Substitutions in an antibody Fv against a DUF402 domain-containing protein

The target was a DUF402 domain-containing protein from Actinomycetes: MRCYWDEDDIWFHFEVNAEGWVTRQIELQGPELTPIAAASLDEDDHRFGMTAELPVQEWEGHDPEQLTAEEFEQLWDMARRQIAARPA

The starting Fv, numbered sequentially along each chain, was: VH: EVQLVQSGAEVKKPGSSVKVSCKASGYNFTNYSIHWVRQAPGQGLEWIGEILPAFDKTNYNQKFKDRATLTVDKSTSTAYMELSSLRSEDTAVYYCARFKFDFPPSAAFDIWGQGTLVTVSS VL: DIQMTQSPSSVSASVGDRVTITCKASQGIYKYLAWYQQKPGKSPKLLIYAASKLASGVPSRFSDSGSGTDFTLTISSLQPEDFATYFCQQVWSRGFTFGGGTKVEIK

This is the structural model for those sequences.
Amino acid sequence: MRCYWDEDDIWFHFEVNAEGWVTRQIELQGPELTPIAAASLDEDDHRFGMTAELPVQEWEGHDPEQLTAEEFEQLWDMARRQIAARPA
Amino acid sequence: EVQLVQSGAEVKKPGSSVKVSCKASGYNFTNYSIHWVRQAPGQGLEWIGEILPAFDKTNYNQKFKDRATLTVDKSTSTAYMELSSLRSEDTAVYYCARFKFDFPPSAAFDIWGQGTLVTVSS
Amino acid sequence: DIQMTQSPSSVSASVGDRVTITCKASQGIYKYLAWYQQKPGKSPKLLIYAASKLASGVPSRFSDSGSGTDFTLTISSLQPEDFATYFCQQVWSRGFTFGGGTKVEIK
């Protein structure tokens, strides 16, 4: 699913498991959709950020749009490559 | 009301261990990570580690990973921090705190326990 | 770990003054920075979530700005209850590093 945060012009993309936990998270900012985060629940790497740590059923209002698994994987691969290529 | 209530102050000898409790109420305990932070007298805040009760998943500050143990008891909604091999420099106030990170994007330690003073004296 | 450098370490101010506290991250953390207030003998209290969201009950005289590495907390008109120590914290990555604190004192 994806949600828009208009205050900072960020699209949040979430892979959610059956229990409602975010397992992967992609954040794209601005009109160029520049990747700023591509985090996995099981990873601790400063380059990619963190996933949300509250199940989506406990969130106080969001306006989700659905994504296919293929759409999510394409964004994930692009975001991981672009963030990994940035100078430290 | 959302609360974290910690166990009372402790005085310990060097080389011993301490176990501090943090009882949660007013929210779904298993869905939020609990973090432990200490503050030595007159000093800043130092992150010790976290536990996510839903998975018993822990992450530790590398400085503490050999001495600190974080656990939970889901049946009592209580988190525990045990610190072993105590030294005088471990004298501090120890806090538990709840981490909230969701959408809309708000990330912070939003609720803190009242603190537990641990004094280590030789 | 991401280091957080906070300045000044203390500031002496009067009621009604504008107070500015700065915090610098050793690497980019986008907007993932939170602010806390701590009064003597008390636990820290959340003022501002990451992405500049004021916590419930926090007066509008508190605001923050910044992105990337350089961040500012502003108290637009200091009140008697605002004399405290203030901490920034990065919440971008595990480590959750705090700044060294800024003590706001009565002039």

All structures and effects described here were predicted computationally and may not match real binding.

Following light-chain p.Arg94Leu, the Fv was predicted to bind far less tightly than the starting design, which served as the baseline. Arg94, in CDR-L3, had formed a salt bridge with target Glu53 and rested against Asp44 and Met50. Leucine, shorter and uncharged, met only target His46, and nearby light-chain Trp92 lost its hydrogen bond to that residue's backbone. Heavy-chain contacts with target Trp21 and Glu58 also disappeared, suggesting that the arginine helped seat both chains.

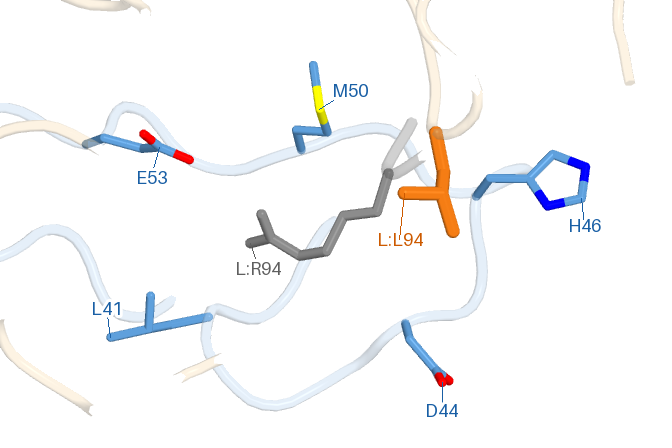
Light-chain p.Arg94Leu, with the old side chain in gray, the new one in orange and target residues, including Asp44, His46, Met50 and Glu53, in blue. Here and below, any dashes link polar atoms that lie close in one sampled model; the text follows the consensus of the predictions, so the two can differ.

Compared with the baseline, the mutant carrying heavy-chain p.Pro105Gly + light-chain p.Lys31Arg showed a loss of predicted affinity. Arginine preserved the lysine's salt bridge to target Asp8. Glycine, however, lacked the proline ring that had lain against target Trp5 and Phe12, and heavy-chain Phe103 also came away from Trp5. The lost packing seemed the likelier cause, although this pair could not separate the two effects.

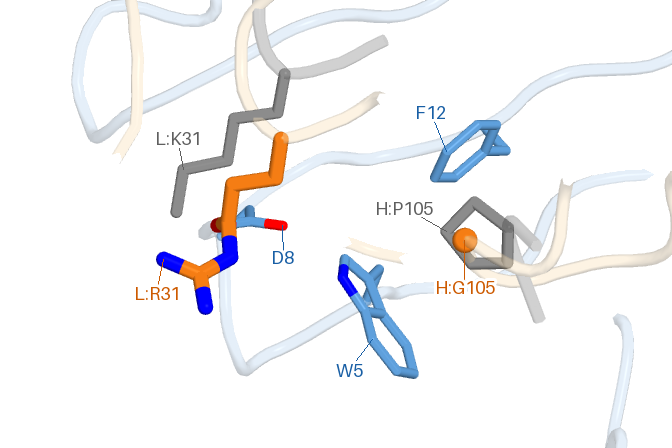
Light-chain p.Lys31Arg + heavy-chain p.Pro105Gly, with target Trp5, Asp8 and Phe12.

What heavy-chain p.Phe101Thr + light-chain p.Trp92Val did was greatly reduce predicted binding. Phe101 had covered target Met50, Thr51 and Ala52, whereas threonine lay against Ala52 and Glu53, its backbone hydrogen bond shifting from Glu53 to Leu54. Trp92 had spanned target Ala37, Phe48 and Gly49 and bonded to the His46 backbone, while valine only leaned on His46. Small branched side chains probably could not replace these broad aromatic surfaces, despite new light-chain contacts elsewhere.

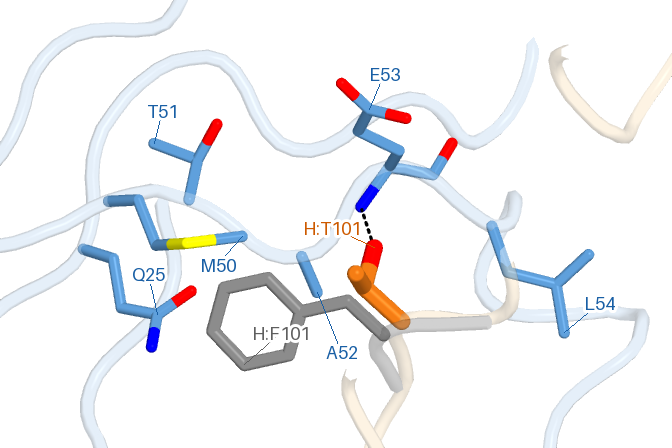
Heavy-chain p.Phe101Thr, beside the target stretch from Met50 to Leu54.

When introduced into the baseline, heavy-chain p.Pro104Ala + p.Pro105Gly impaired modelled binding. Alanine still reached target Trp5, but glycine again gave up Trp5 and only grazed Phe12. Heavy-chain Asp102 and Phe103 also lost their packing against target Leu54 and Trp5, respectively. Because proline restricts the backbone, the pair may have loosened CDR-H3 as well as removing nonpolar surface.

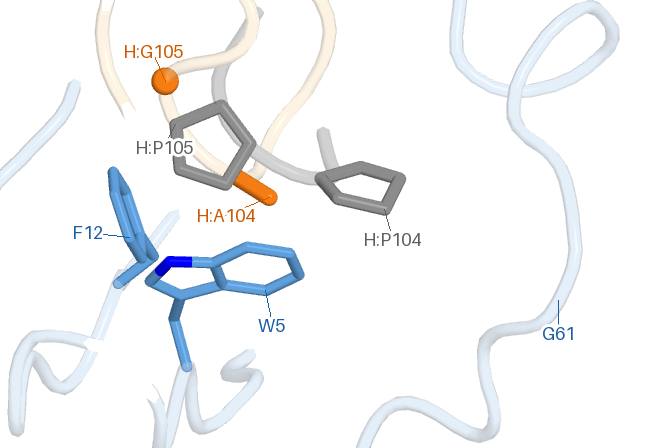
Heavy-chain p.Pro104Ala + p.Pro105Gly, with target Trp5, Phe12 and Gly61.

With heavy-chain p.Tyr32Phe + light-chain p.Val91Ile, the complex was expected to be less stable. Phenylalanine sat against target Leu54 as tyrosine had, and isoleucine, like valine, scarcely reached target Met50. The contacts did not explain the decline.

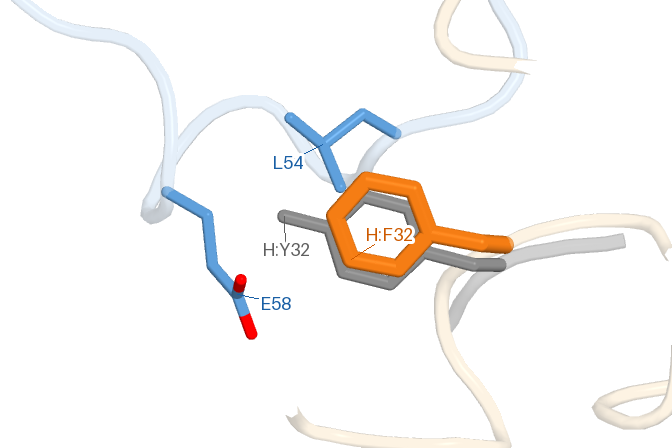
Heavy-chain p.Tyr32Phe, near target Leu54 and Glu58.

After heavy-chain p.Ser33Asp + p.Asp102Glu, the Fv was predicted to bind less tightly. Ser33 had hydrogen-bonded to target Glu53, and aspartate replaced that bond with a closely placed like charge. Glu102 kept the packing against target Leu54 and Trp59 and bonded to the Glu60 backbone, but brought its own negative charge near that acid. Repulsion at either site may have outweighed a new salt bridge from heavy-chain Lys100 to target Glu60. The starting design remained the baseline.

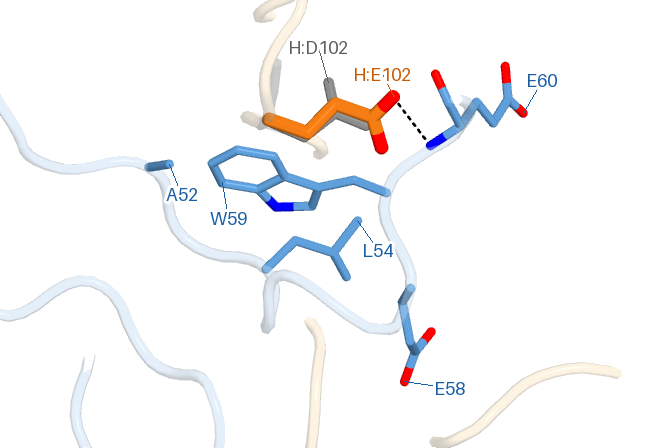
Heavy-chain p.Asp102Glu, with target Leu54, Trp59 and Glu60.

Relative to the baseline, the mutant carrying heavy-chain p.Asp102Gln showed a gain in predicted affinity. Glutamine retained the aspartate's contacts with target Leu54 and Trp59, extended onto Glu60 and hydrogen-bonded to its backbone. Heavy-chain Lys100 and light-chain Lys53 also formed salt bridges with target Glu60. Glutamine offers the reach of glutamate without the charge, which plausibly suited this acidic loop. This mutant became the baseline.

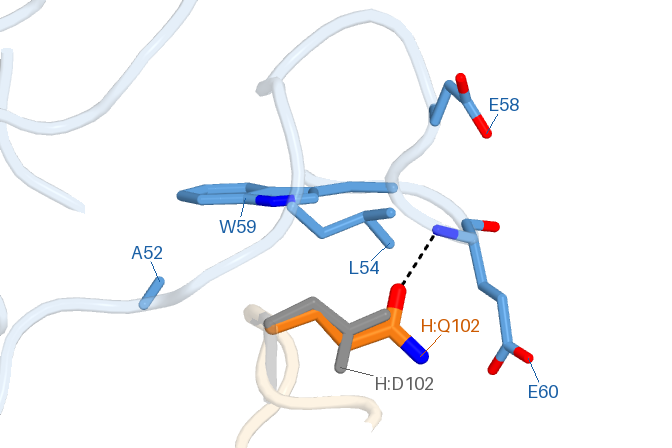
Heavy-chain p.Asp102Gln, with target Leu54, Trp59 and Glu60.

The effect of heavy-chain p.Leu52Arg was to boost predicted binding. Leucine, in CDR-H2, had touched target Trp21, while arginine lay along Glu53 instead. Heavy-chain Phe101 gained a backbone hydrogen bond with target Leu54, and light-chain Arg94 bonded to the backbone of target Glu43, although heavy-chain hydrogen bonds to target Glu58 and Leu41 were lost. A positive charge may have eased the repulsion between target Glu53 and heavy-chain Glu50. The substitution was carried forward with Gln102.

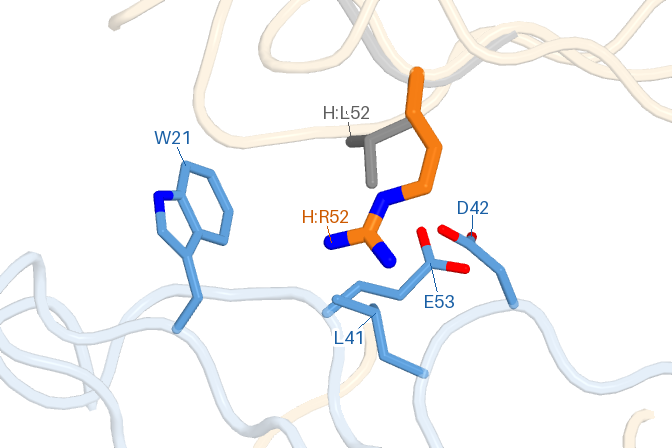
Heavy-chain p.Leu52Arg, among target Trp21, Leu41, Asp42 and Glu53.

Added to this baseline, light-chain p.Tyr30Arg weakened computed binding. Arginine stayed against target Ile36, as tyrosine had, and added a salt bridge to Glu27, so the contacts alone did not account for the loss. One possibility is that the new ion pair failed to repay the cost of stripping water from its charges.

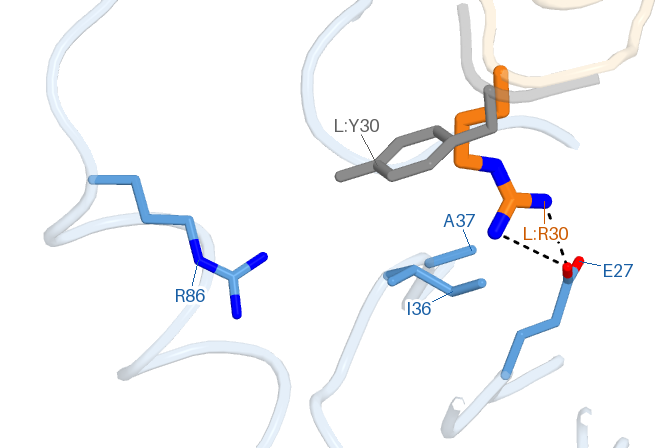
Light-chain p.Tyr30Arg, with target Glu27, Ile36, Ala37 and Arg86.

Once the Fv acquired heavy-chain p.Ser33Tyr, the complex was predicted to be far less stable. The serine's hydrogen bond to target Glu53 vanished, and the Fv settled in a different pose, with tyrosine merely brushing target Asp8. Heavy-chain Arg52 and Ala54 parted from target Glu53 and Trp21, respectively. There was probably no room for a large ring where serine had fitted.

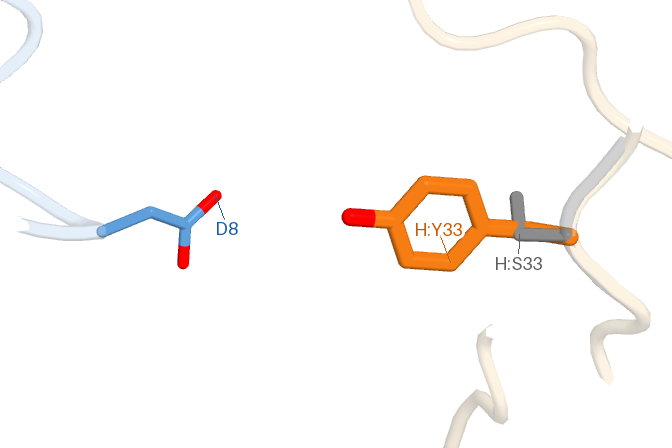
Heavy-chain p.Ser33Tyr near target Asp8, with the previous binder superimposed on the new pose.

Following light-chain p.Lys31Arg alone, the Fv was expected to bind about as tightly as the baseline, and lysine was retained. Either positive side chain lay against target Asp8 and formed a salt bridge with it. Although the baseline had since changed, this pointed to heavy-chain p.Pro105Gly as the costly member of their earlier pairing.

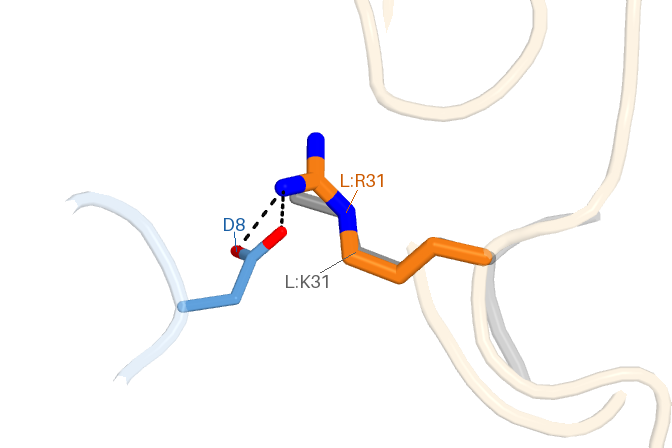
Light-chain p.Lys31Arg, beside target Asp8.

Against the baseline, the mutant carrying light-chain p.Tyr30Arg + p.Arg94Tyr showed a large loss of predicted affinity. Arg30 again paired with target Glu27, but light-chain Tyr32 lost its hydrogen bond to that acid. Tyr94 engaged target His46 in place of the arginine's contacts with Glu43, Asp44 and Met50, and heavy-chain Phe99 also left Met50. Since p.Tyr30Arg alone had cost less, replacing Arg94 probably added to the damage, in line with the leucine mutant.

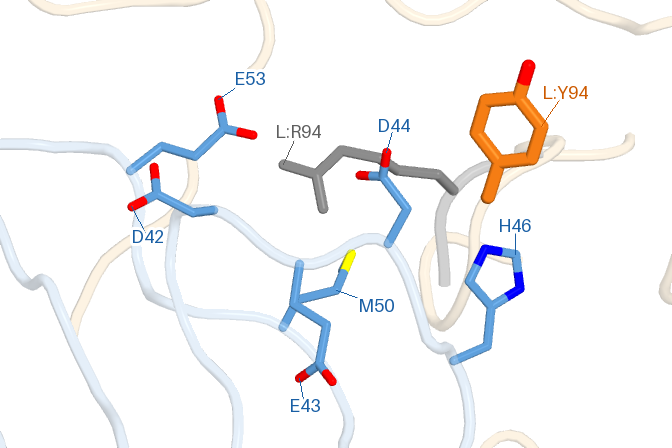
Light-chain p.Arg94Tyr, with target Glu43, Asp44, His46 and Met50.

What light-chain p.Tyr30Ser + p.Ala51Phe did was strengthen predicted binding. Serine gave up most of the tyrosine's contact with target Ile36. In CDR-L2, alanine had hardly reached target Asp8, whereas phenylalanine nestled against Trp5, Ile10 and Phe12, extending coverage of the hydrophobic patch used by CDR-H3. That packing offered a plausible explanation, but neither substitution was tested alone. Both entered the baseline.

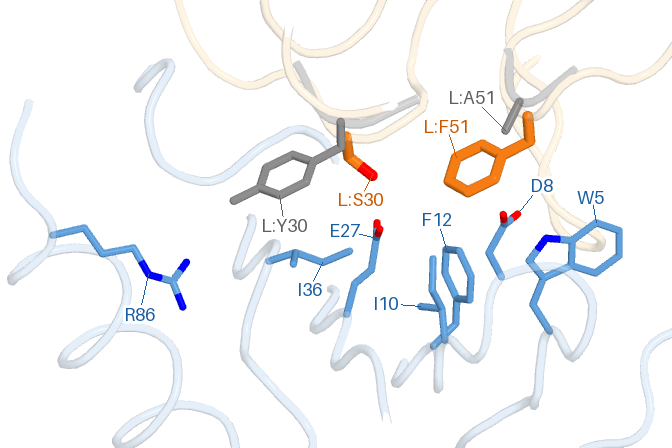
Light-chain p.Tyr30Ser + p.Ala51Phe, with target Trp5, Ile10, Phe12 and Ile36.

When introduced next, light-chain p.Gln27Met had little effect on modelled binding and was not kept. Methionine remained against target His46 but lacked the glutamine's hydrogen bonds to its side chain and backbone. Those bonds apparently offered little net advantage, perhaps because water could satisfy the same groups.

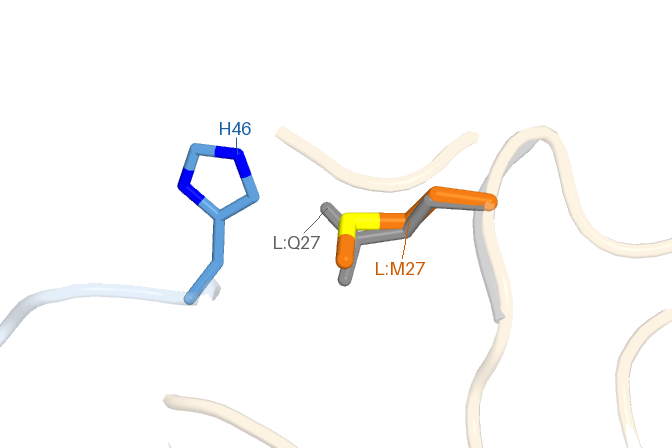
Light-chain p.Gln27Met, beside target His46.

With heavy-chain p.Lys100Thr + p.Phe103Leu, the complex was expected to be about as stable as before. Lys100 by then only skimmed target Glu60, and threonine made no consistent contact. Leucine kept the phenylalanine's packing against target Cys3, Phe12, Phe14 and Trp59, lost Trp5 and His62, and gained a backbone hydrogen bond with Glu60. Heavy-chain Pro104 moved from target Trp5 to Glu60 and Gly61. Gains and losses may have balanced, and the baseline stood.

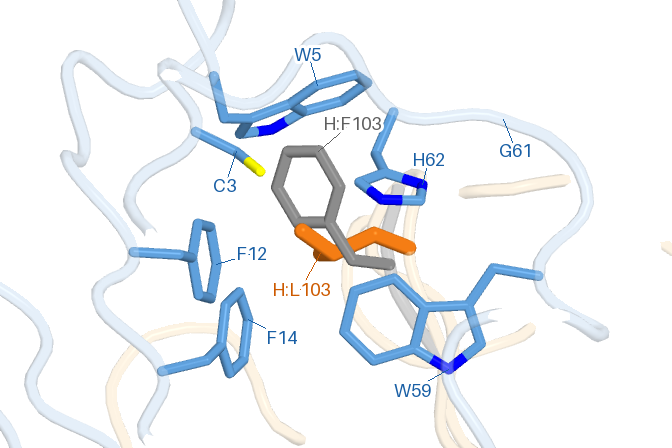
Heavy-chain p.Phe103Leu, among target Cys3, Trp5, Phe12, Phe14, Trp59 and His62.

After heavy-chain p.Arg52Lys, the Fv was predicted to bind about as tightly as the baseline. Arginine had lain along target Glu53 and bonded to its backbone, whereas lysine formed salt bridges with Asp42 and Glu53. Positive charge therefore seemed to matter more here than the exact contacts. Arginine stayed.

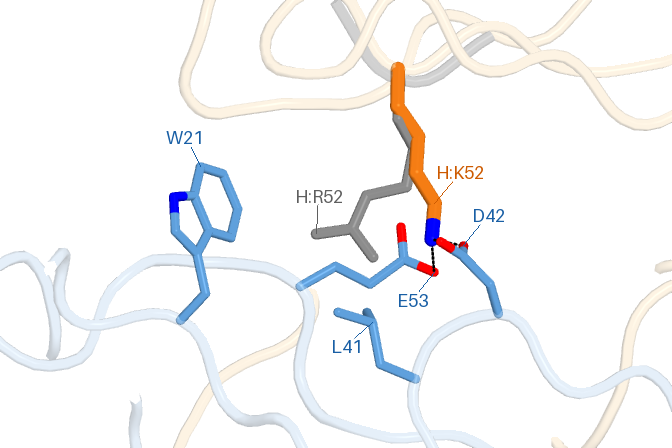
Heavy-chain p.Arg52Lys, among target Trp21, Leu41, Asp42 and Glu53.

The best design overall combined heavy-chain p.Leu52Arg + p.Asp102Gln with light-chain p.Tyr30Ser + p.Ala51Phe. It was predicted to bind far better than the starting Fv, with a confidently modelled interface, and its sequence was: VH: EVQLVQSGAEVKKPGSSVKVSCKASGYNFTNYSIHWVRQAPGQGLEWIGEIRPAFDKTNYNQKFKDRATLTVDKSTSTAYMELSSLRSEDTAVYYCARFKFQFPPSAAFDIWGQGTLVTVSS VL: DIQMTQSPSSVSASVGDRVTITCKASQGISKYLAWYQQKPGKSPKLLIYAFSKLASGVPSRFSDSGSGTDFTLTISSLQPEDFATYFCQQVWSRGFTFGGGTKVEIK

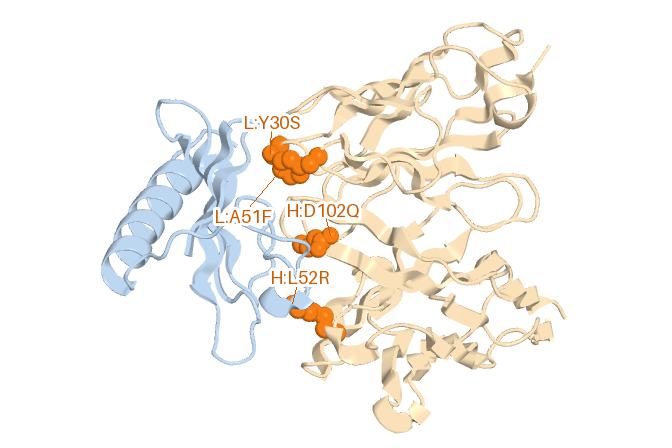
The final complex, with the target in pale blue, the binder in pale orange and side chains that differ from the start as orange spheres.

Taken together, the predictions favored nonpolar coverage of the target patch around Trp5, Ile10, Phe12, Phe14 and Trp59. Heavy-chain Phe103, Pro104 and Pro105 supplied it, along with light-chain Phe51, which arrived together with Ser30. Leucine was tolerated at heavy-chain position 103 alongside Thr100. Large aromatic residues at heavy-chain position 101 and light-chain position 92, tested only as a pair, were preferred over the target loop from Phe48 to Ala52.

Around the target's acids, the predictions favored positive or neutral polar side chains. In the light chain, that meant arginine at position 94 near target Asp44, and lysine or arginine at 31 facing Asp8. In the heavy chain, it meant arginine or lysine at 52 and a small serine at 33 beside target Glu53, with glutamine at 102 near Glu60. They argued against placing acids beside those glutamates, bulk at heavy-chain position 33, glycine at heavy-chain position 105 or an uncharged residue at light-chain position 94. Arginine at light-chain position 30 was also disfavored, even though it added a salt bridge.